Interviewer: The target is a cupin 2 conserved barrel domain-containing protein from Candidatus Manganitrophaceae: MPLSIRRWEKPGEPAQKVALEKELKAQGYQPEFWVDKPGTAYTHRKYPSETVLWILRGEAKITLGADTDTLRDGDRITLPPNTHYSLQVLGDKSLLWLIALKKKKK

The starting binder is a nanobody, numbered sequentially: QVQLQESGGGLVQPGGSLRLSCIASGRTSSTFEIGWFRQVPGKERTFVSGILTIDGNTYYVNSVKGRFTISRDRAKNTVYLQMNSLKPEDTAVYYCAAETIDSPDYYWGQGTQVTVSS

A model of the two together, with the target as the first chain:
Amino acid sequence: MPLSIRRWEKPGEPAQKVALEKELKAQGYQPEFWVDKPGTAYTHRKYPSETVLWILRGEAKITLGADTDTLRDGDRITLPPNTHYSLQVLGDKSLLWLIALKKKKK
Amino acid sequence: QVQLQESGGGLVQPGGSLRLSCIASGRTSSTFEIGWFRQVPGKERTFVSGILTIDGNTYYVNSVKGRFTISRDRAKNTVYLQMNSLKPEDTAVYYCAAETIDSPDYYWGQGTQVTVSS
Repeated sequence: MPLSIRRWEKPGEPAQKVALEKELKAQGYQPEFWVDKPGTAYTHRKYPSETVLWILRGEAKITLGADTDTLRDGDRITLPPNTHYSLQVLGDKSLLWLIALKKKKK
Repeated sequence: QVQLQESGGGLVQPGGSLRLSCIASGRTSSTFEIGWFRQVPGKERTFVSGILTIDGNTYYVNSVKGRFTISRDRAKNTVYLQMNSLKPEDTAVYYCAAETIDSPDYYWGQGTQVTVSS
């Protein structure tokens, strides 16, 4: 399964939580903000609806099946419903990120 | 709720320096980033610099890297912005801003004017 990643296009302008949450809400998602310390890992997570994972600050390795990539400040990935993923916080910086599920799908 | 009070703005010649201060008070335990935005009349506030409260990592817009330094005195609940090599395009109202884990909005100070003019 190819990864649906959107890279941050403004590397000289750090992403801002308020702006990212506003964009997600306008797109029909409900964002939730998470802070994770270095070394944190999540395995075999999944959500019942289409989900966006959006990095505000930090670096994480994401794995979907056999596919792996690194997400950094401002990078986002879209997960189809019921997609298992794993995520590992990389380096010595905390990961600040948004998990946003699509609302009211039929 | 977080309350923010800026100080340190003023008039300075090009190439000069200023140090802005932002004292944070109220319920600051959920704040994850304190930083600075600036606003030129007729335009939106734009990010300048921020410092993460959890690990102290700092972030800058490219136009100020190498010239501005953000720092935090945790004991005084104060964030500083040291502004060196000031240019006329740095002229703006500078706002201290706080972001918290549980709110979708910024907390803002009142702003402090920085004017760089010969």

Where do they meet?

Designer: Every structure and outcome here is a computational prediction, not a measurement. The site spans the target's P14 loop, the helix from K17 to K25, strand residues F33, V35, L56, R57 and L96, and a loop bearing K93 and S94. All three CDRs and some framework touch it.

Interviewer: Does F32M/N57A/I101G retain, exceed or fall short of the starting design's binding?

Designer: It is predicted to fall far short, with no reliable pose. In the start, CDR1's F32 lies against target K17, F33, L56 and L96, CDR2's N57 against target K93, and CDR3's I101 against target F33. Losing a ring and two side chains probably strips away too much packing.

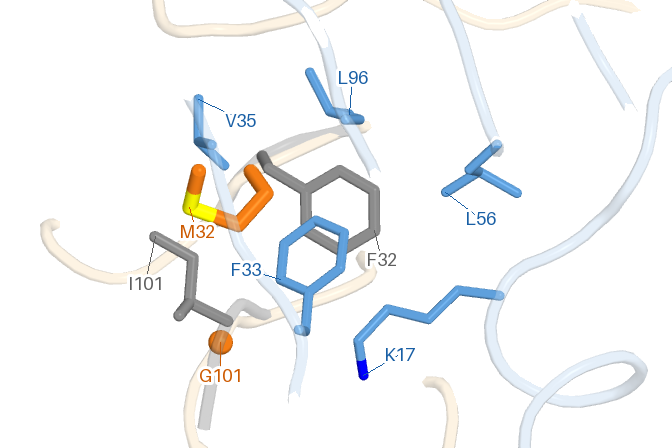
F32M and I101G near target K17, F33 and L96, with old side chains gray, new ones orange and target residues blue. Throughout, dashed lines are the polar contacts of just the one model drawn; a bond that most other predictions lack is treated as absent in the text.

Interviewer: Does D55E/E99D/Y106S reduce affinity?

Designer: Yes, predicted affinity decreases. The longer E55 gains hydrogen bonds to target S94, but in CDR3, D99 has no stable contact and little S106 only grazes target V18, which the tyrosine covered. Binder L52 also leaves target R57.

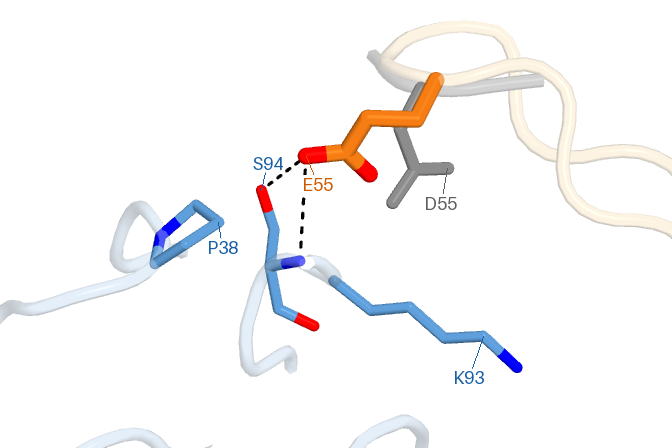
D55E beside target K93 and S94.

Interviewer: Does S103R/P104S/D105E compromise recognition?

Designer: No, modelled recognition improves, making this the parent sequence. Within CDR3, R103 keeps the backbone hydrogen bond to target K17, and E105 still just brushes target V18. S104 hydrogen-bonds to target E21, which proline cannot do. Binder E99 also bonds to target V18's backbone, so the loop may sit better overall.

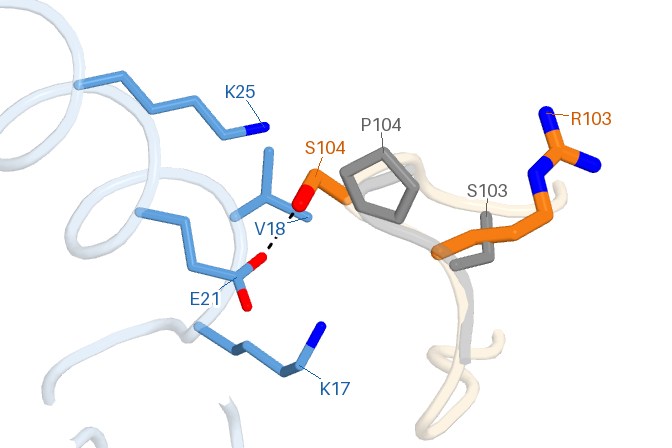
P104S and S103R near target K17, E21 and K25.

Interviewer: How does F32E/N57V/T100Q compare with the parent sequence?

Designer: It falls far short in prediction, and no dependable complex emerges. T100 only skimmed target K17, and N57 rested on target K93. My suspect is F32E, which puts a charge into a largely hydrophobic patch.

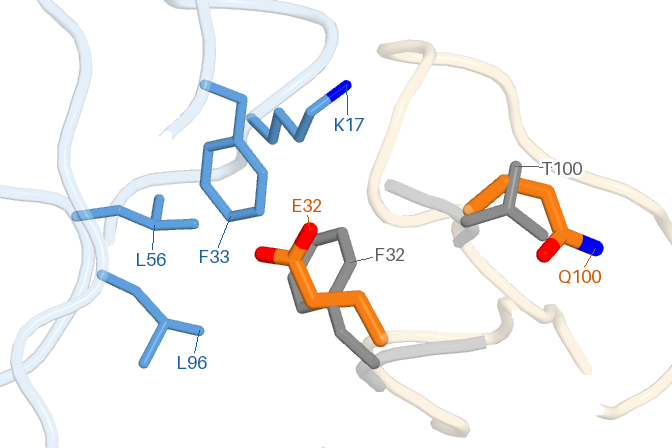
F32E and T100Q near target K17, F33 and L56, overlaid on the earlier pose.

Interviewer: Does I54D/Y59E weaken binding?

Designer: Yes, predicted affinity drops sharply, leaving the pose uncertain. In CDR2, I54 grazed target V35 and S94, while Y59 leaned on target P14 and R57. Carboxylates may suit those nonpolar contacts poorly.

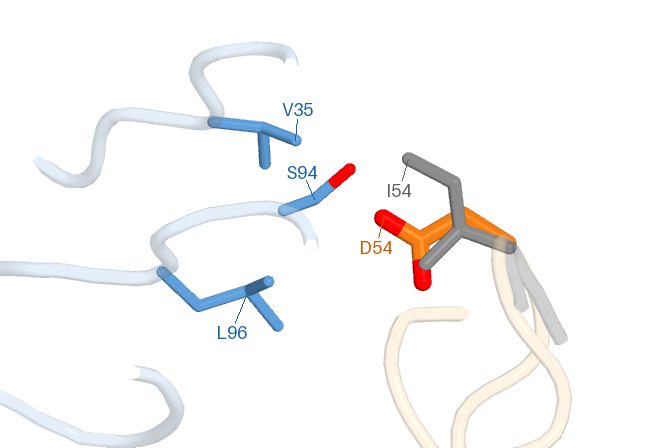
I54D near target V35, S94 and L96, overlaid on the earlier pose.

Interviewer: Does E33S/I101Y impair recognition?

Designer: No, predicted recognition improves, and both substitutions join the parent sequence. S33 gives up CDR1's salt bridge to target R57, and binder E99 loses its backbone bond. But Y101 covers target V35 as well as F33, and that broader packing plausibly compensates.

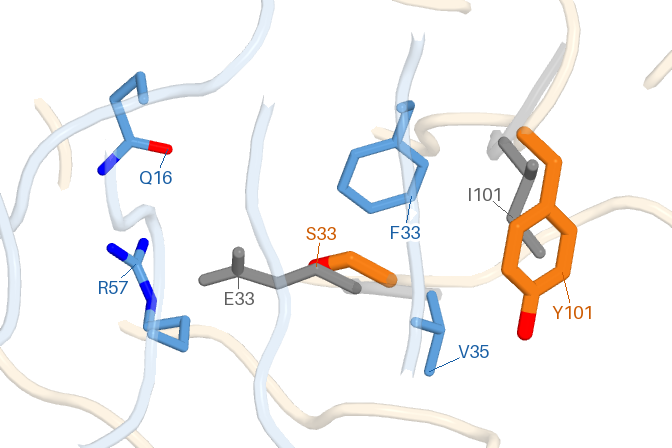
I101Y and E33S with target F33, V35 and R57.

Interviewer: Does F32Q/D55K/S104Q match the parent sequence?

Designer: It is predicted to fall far short, with no trustworthy pose. It replaces F32's hydrophobic ring and the serine bonded to target E21, and puts a positive charge near target K93. Any of these could contribute.

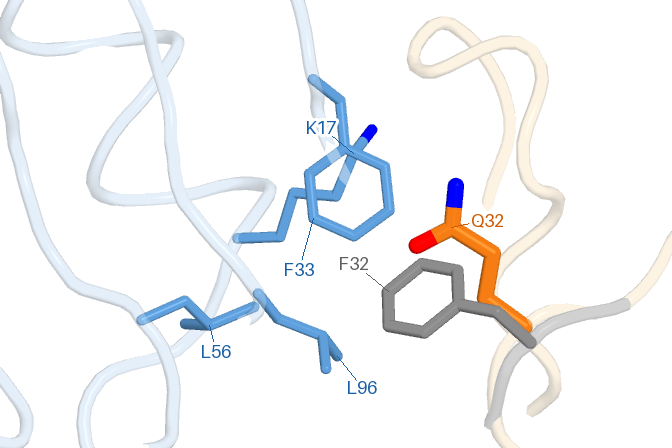
F32Q near target K17, F33 and L56, overlaid on the earlier pose.

Interviewer: Does Y101S/Y106N reduce affinity?

Designer: Yes, computed affinity decreases. S101 still touches target F33 but loses V35, and N106 hardly reaches target V18. New hydrogen bonds from binder T100 and S104 apparently cannot replace two rings.

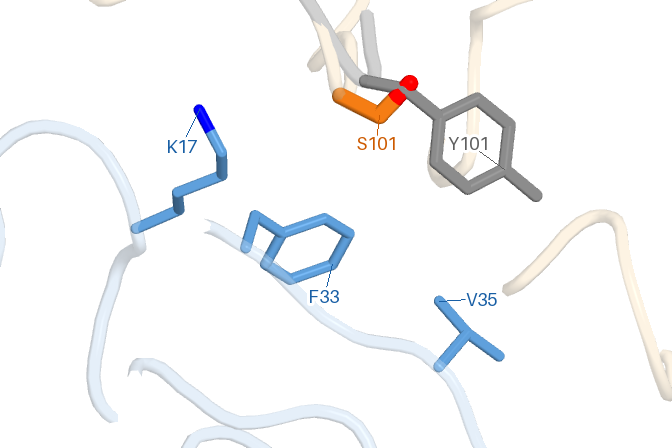
Y101S near target F33 and V35.

Interviewer: Does D55T/Y59S compromise recognition?

Designer: Yes, severely in the model. T55 loses a faint contact with target S94, and S59 touches target P14 instead of R57. Binder L52, N57 and Y101 also shed contacts while E99 gains some, suggesting a shifted fit.

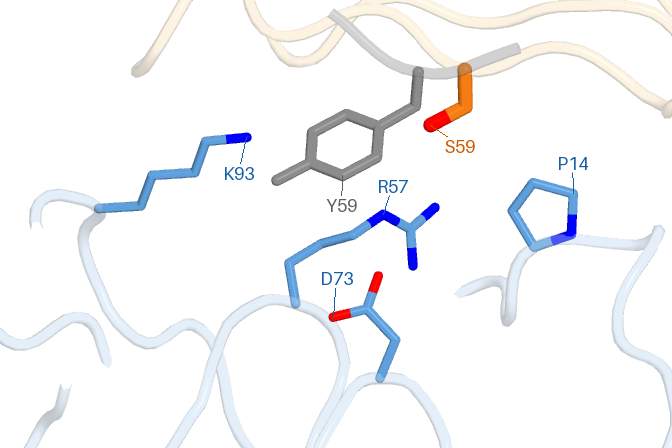
Y59S near target P14 and R57.

Interviewer: Where does I54P/Y59E/S104G stand against the parent sequence?

Designer: Far below it in predicted binding. P54 meets target L96, and E59 forms a salt bridge with target R57. However, glycine loses the hydrogen bond to target E21, and binder L52, N57 and Y101 again lose contacts. A new salt bridge guarantees nothing.

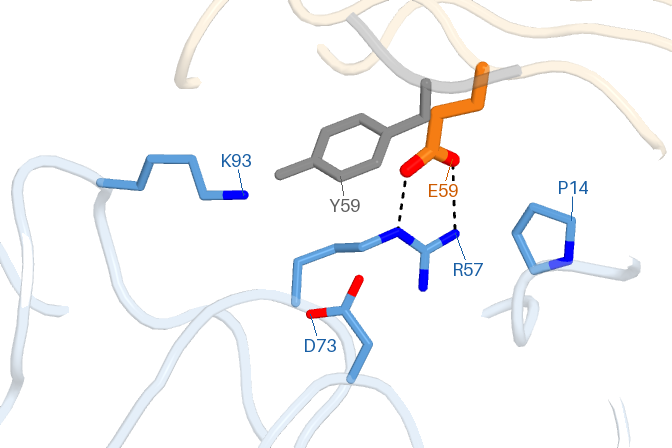
Y59E near target P14, R57 and K93.

Interviewer: Does D55E/Y59D lower affinity?

Designer: Yes, predicted affinity falls steeply, without a credible pose. D55 was peripheral, while Y59 lay against target R57. Aspartate might seem a natural partner for that arginine, but it offers much less surface.

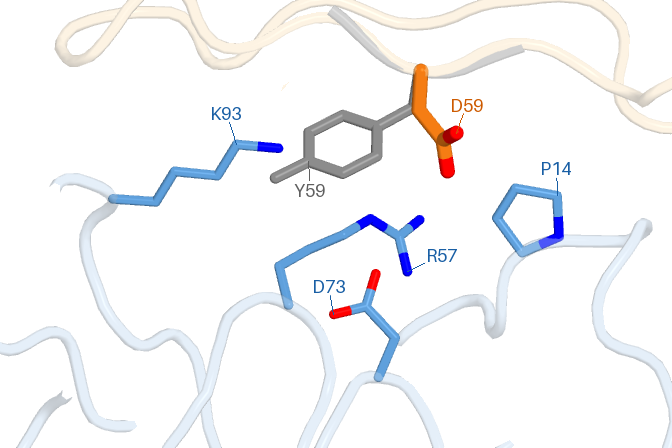
Y59D near target P14 and R57, overlaid on the earlier pose.

Interviewer: Does L52W/S104H compromise recognition?

Designer: Yes, modelled recognition suffers badly, and the pose is unresolved. CDR2's L52 sat against target L96, and S104 bonded to target E21. Either bulkier replacement may crowd the interface.

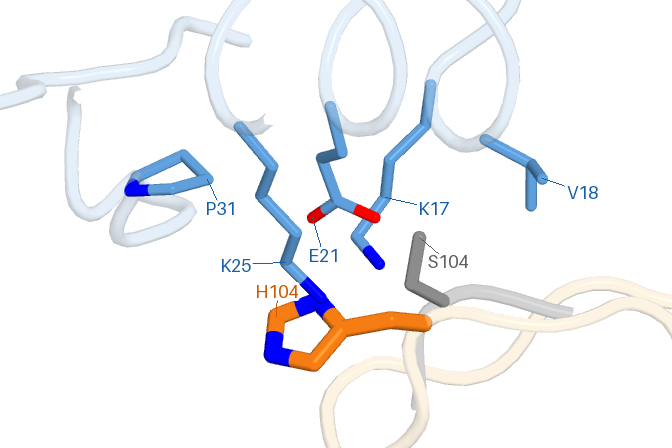
S104H near target V18, E21 and K25.

Interviewer: Does Y59L/Y101R retain, exceed or fall short of the parent sequence's binding?

Designer: It is predicted to fall short. L59 keeps target R57 and adds P14, but R101 only skims target K17, F33 and V35. A flexible, charged chain probably covers that patch less well than a ring.

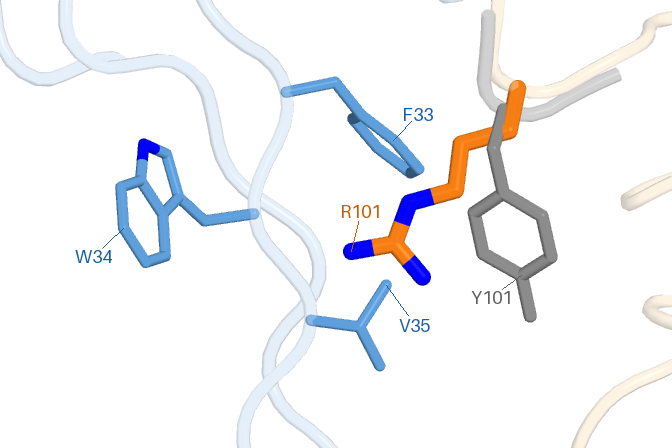
Y101R near target F33 and V35.

Interviewer: Does F32Y/I54V/S104G reduce affinity?

Designer: Yes, predicted affinity decreases. Y32 preserves phenylalanine's contacts, and V54 settles against target V35. The clearest loss is the serine's hydrogen bond to target E21, though burying tyrosine's hydroxyl could also cost something.

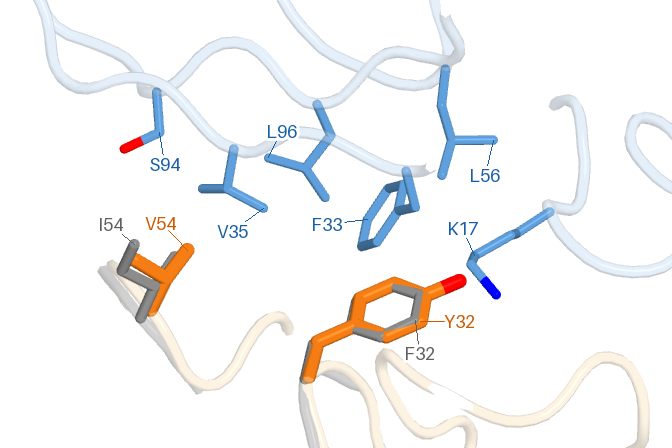
F32Y and I54V near target F33, V35 and L96.

Interviewer: Does N57D/Y59P compromise recognition?

Designer: No, computed recognition improves, so this becomes the parent sequence. Binder D57 forms salt bridges with target R57 and K93, where asparagine merely touched the lysine. P59 rests on target P14 instead of R57, and binder D55 now pairs with that arginine too. Charge matching seems to outweigh lost packing on target L96 and V35.

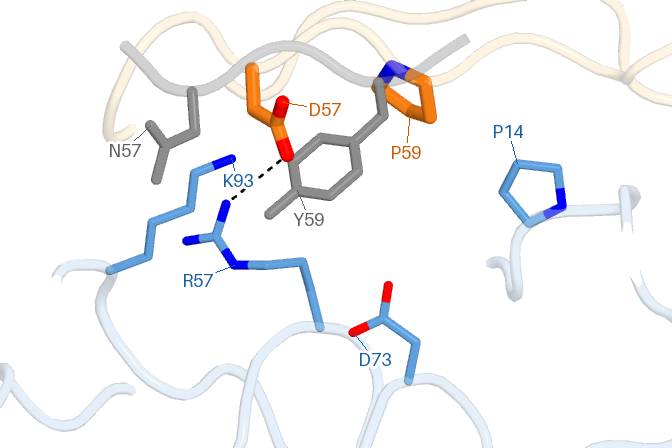
Y59P and N57D with target P14, R57 and K93.

Interviewer: How does D55E/E99L/S104T compare?

Designer: Predicted binding falls far short, with no reliable pose. In the parent sequence, D55 pairs with target R57, E99 bonds to the backbone of target K17 and V18, and S104 bonds to target E21 and K25. Leucine's side chain cannot hydrogen-bond, and the subtler substitutions may disturb the geometry.

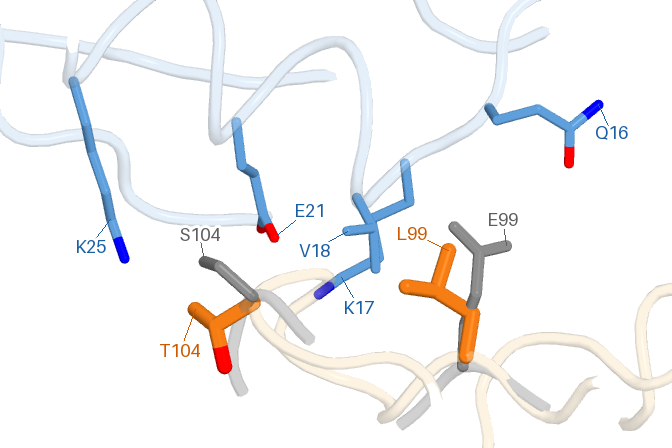
S104T and E99L near target K17, V18 and E21, overlaid on the earlier pose.

Interviewer: Does E99G/Y106E reduce affinity?

Designer: Yes, predicted affinity plunges, and no convincing complex forms. Glycine removes E99's hydrogen bonds, while glutamate replaces the ring against target V18. Both probably loosen CDR3's hold on the helix.

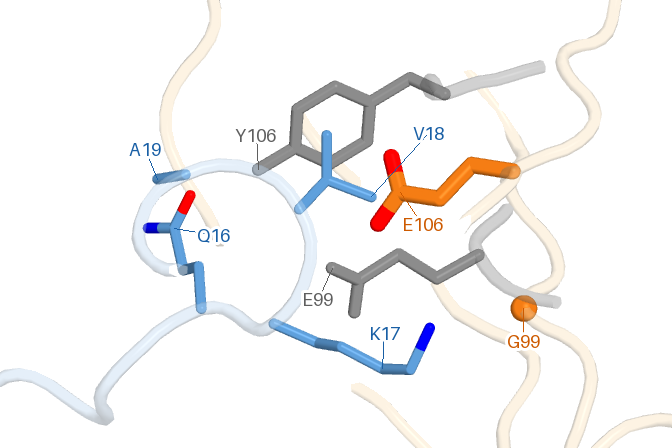
E99G and Y106E near target K17, V18 and A19.

Interviewer: Does D57S/E105S compromise recognition?

Designer: Yes, heavily in the prediction, leaving the pose in doubt. Binder D57 paired with target R57 and K93, and E105 with target K22. Neutral serines cannot sustain those salt bridges.

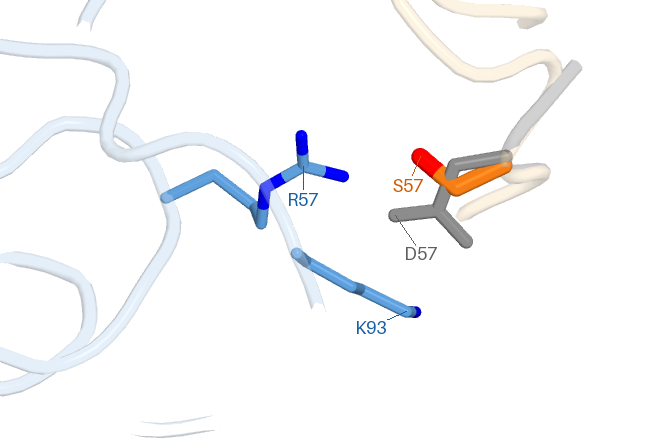
D57S near target R57 and K93, overlaid on the earlier pose.

Interviewer: Which design comes out best?

Designer: The one combining S103R/P104S/D105E, E33S/I101Y and N57D/Y59P, with a confidently modelled interface and far better predicted binding than the start: QVQLQESGGGLVQPGGSLRLSCIASGRTSSTFSIGWFRQVPGKERTFVSGILTIDGDTPYVNSVKGRFTISRDRAKNTVYLQMNSLKPEDTAVYYCAAETYDRSEYYWGQGTQVTVSS

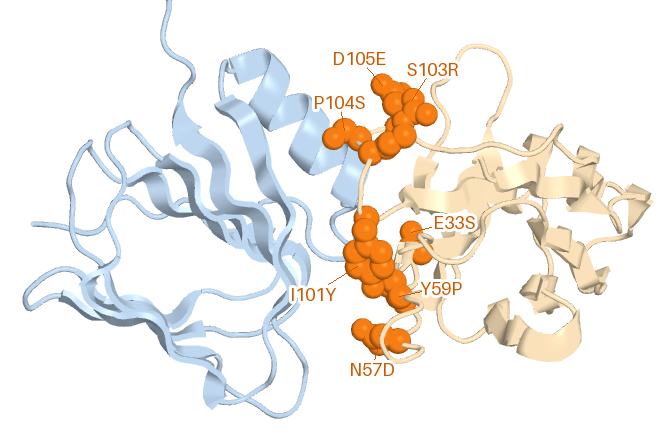
The final complex, with the target pale blue, the binder pale orange and side chains that differ from the start as orange spheres.

Interviewer: What does this target want from a binder?

Designer: Substitutions came in groups, so individual roles are inferred. The predictions favor aromatic packing: F32 against target K17, F33, L56 and L96, Y101 on target F33, and Y106 on target V18. They favor aspartates at binder 55 and 57 facing target R57 and K93, with P59 and framework F47 on target P14.

Along the target helix, they favor binder E99 bonding to the backbone, a small S104 bonding to E21 and K25, and E105 pairing with K22. They disfavor trading those aromatics for small or charged residues, placing an acid at binder 59, or adding bulk at binder 104.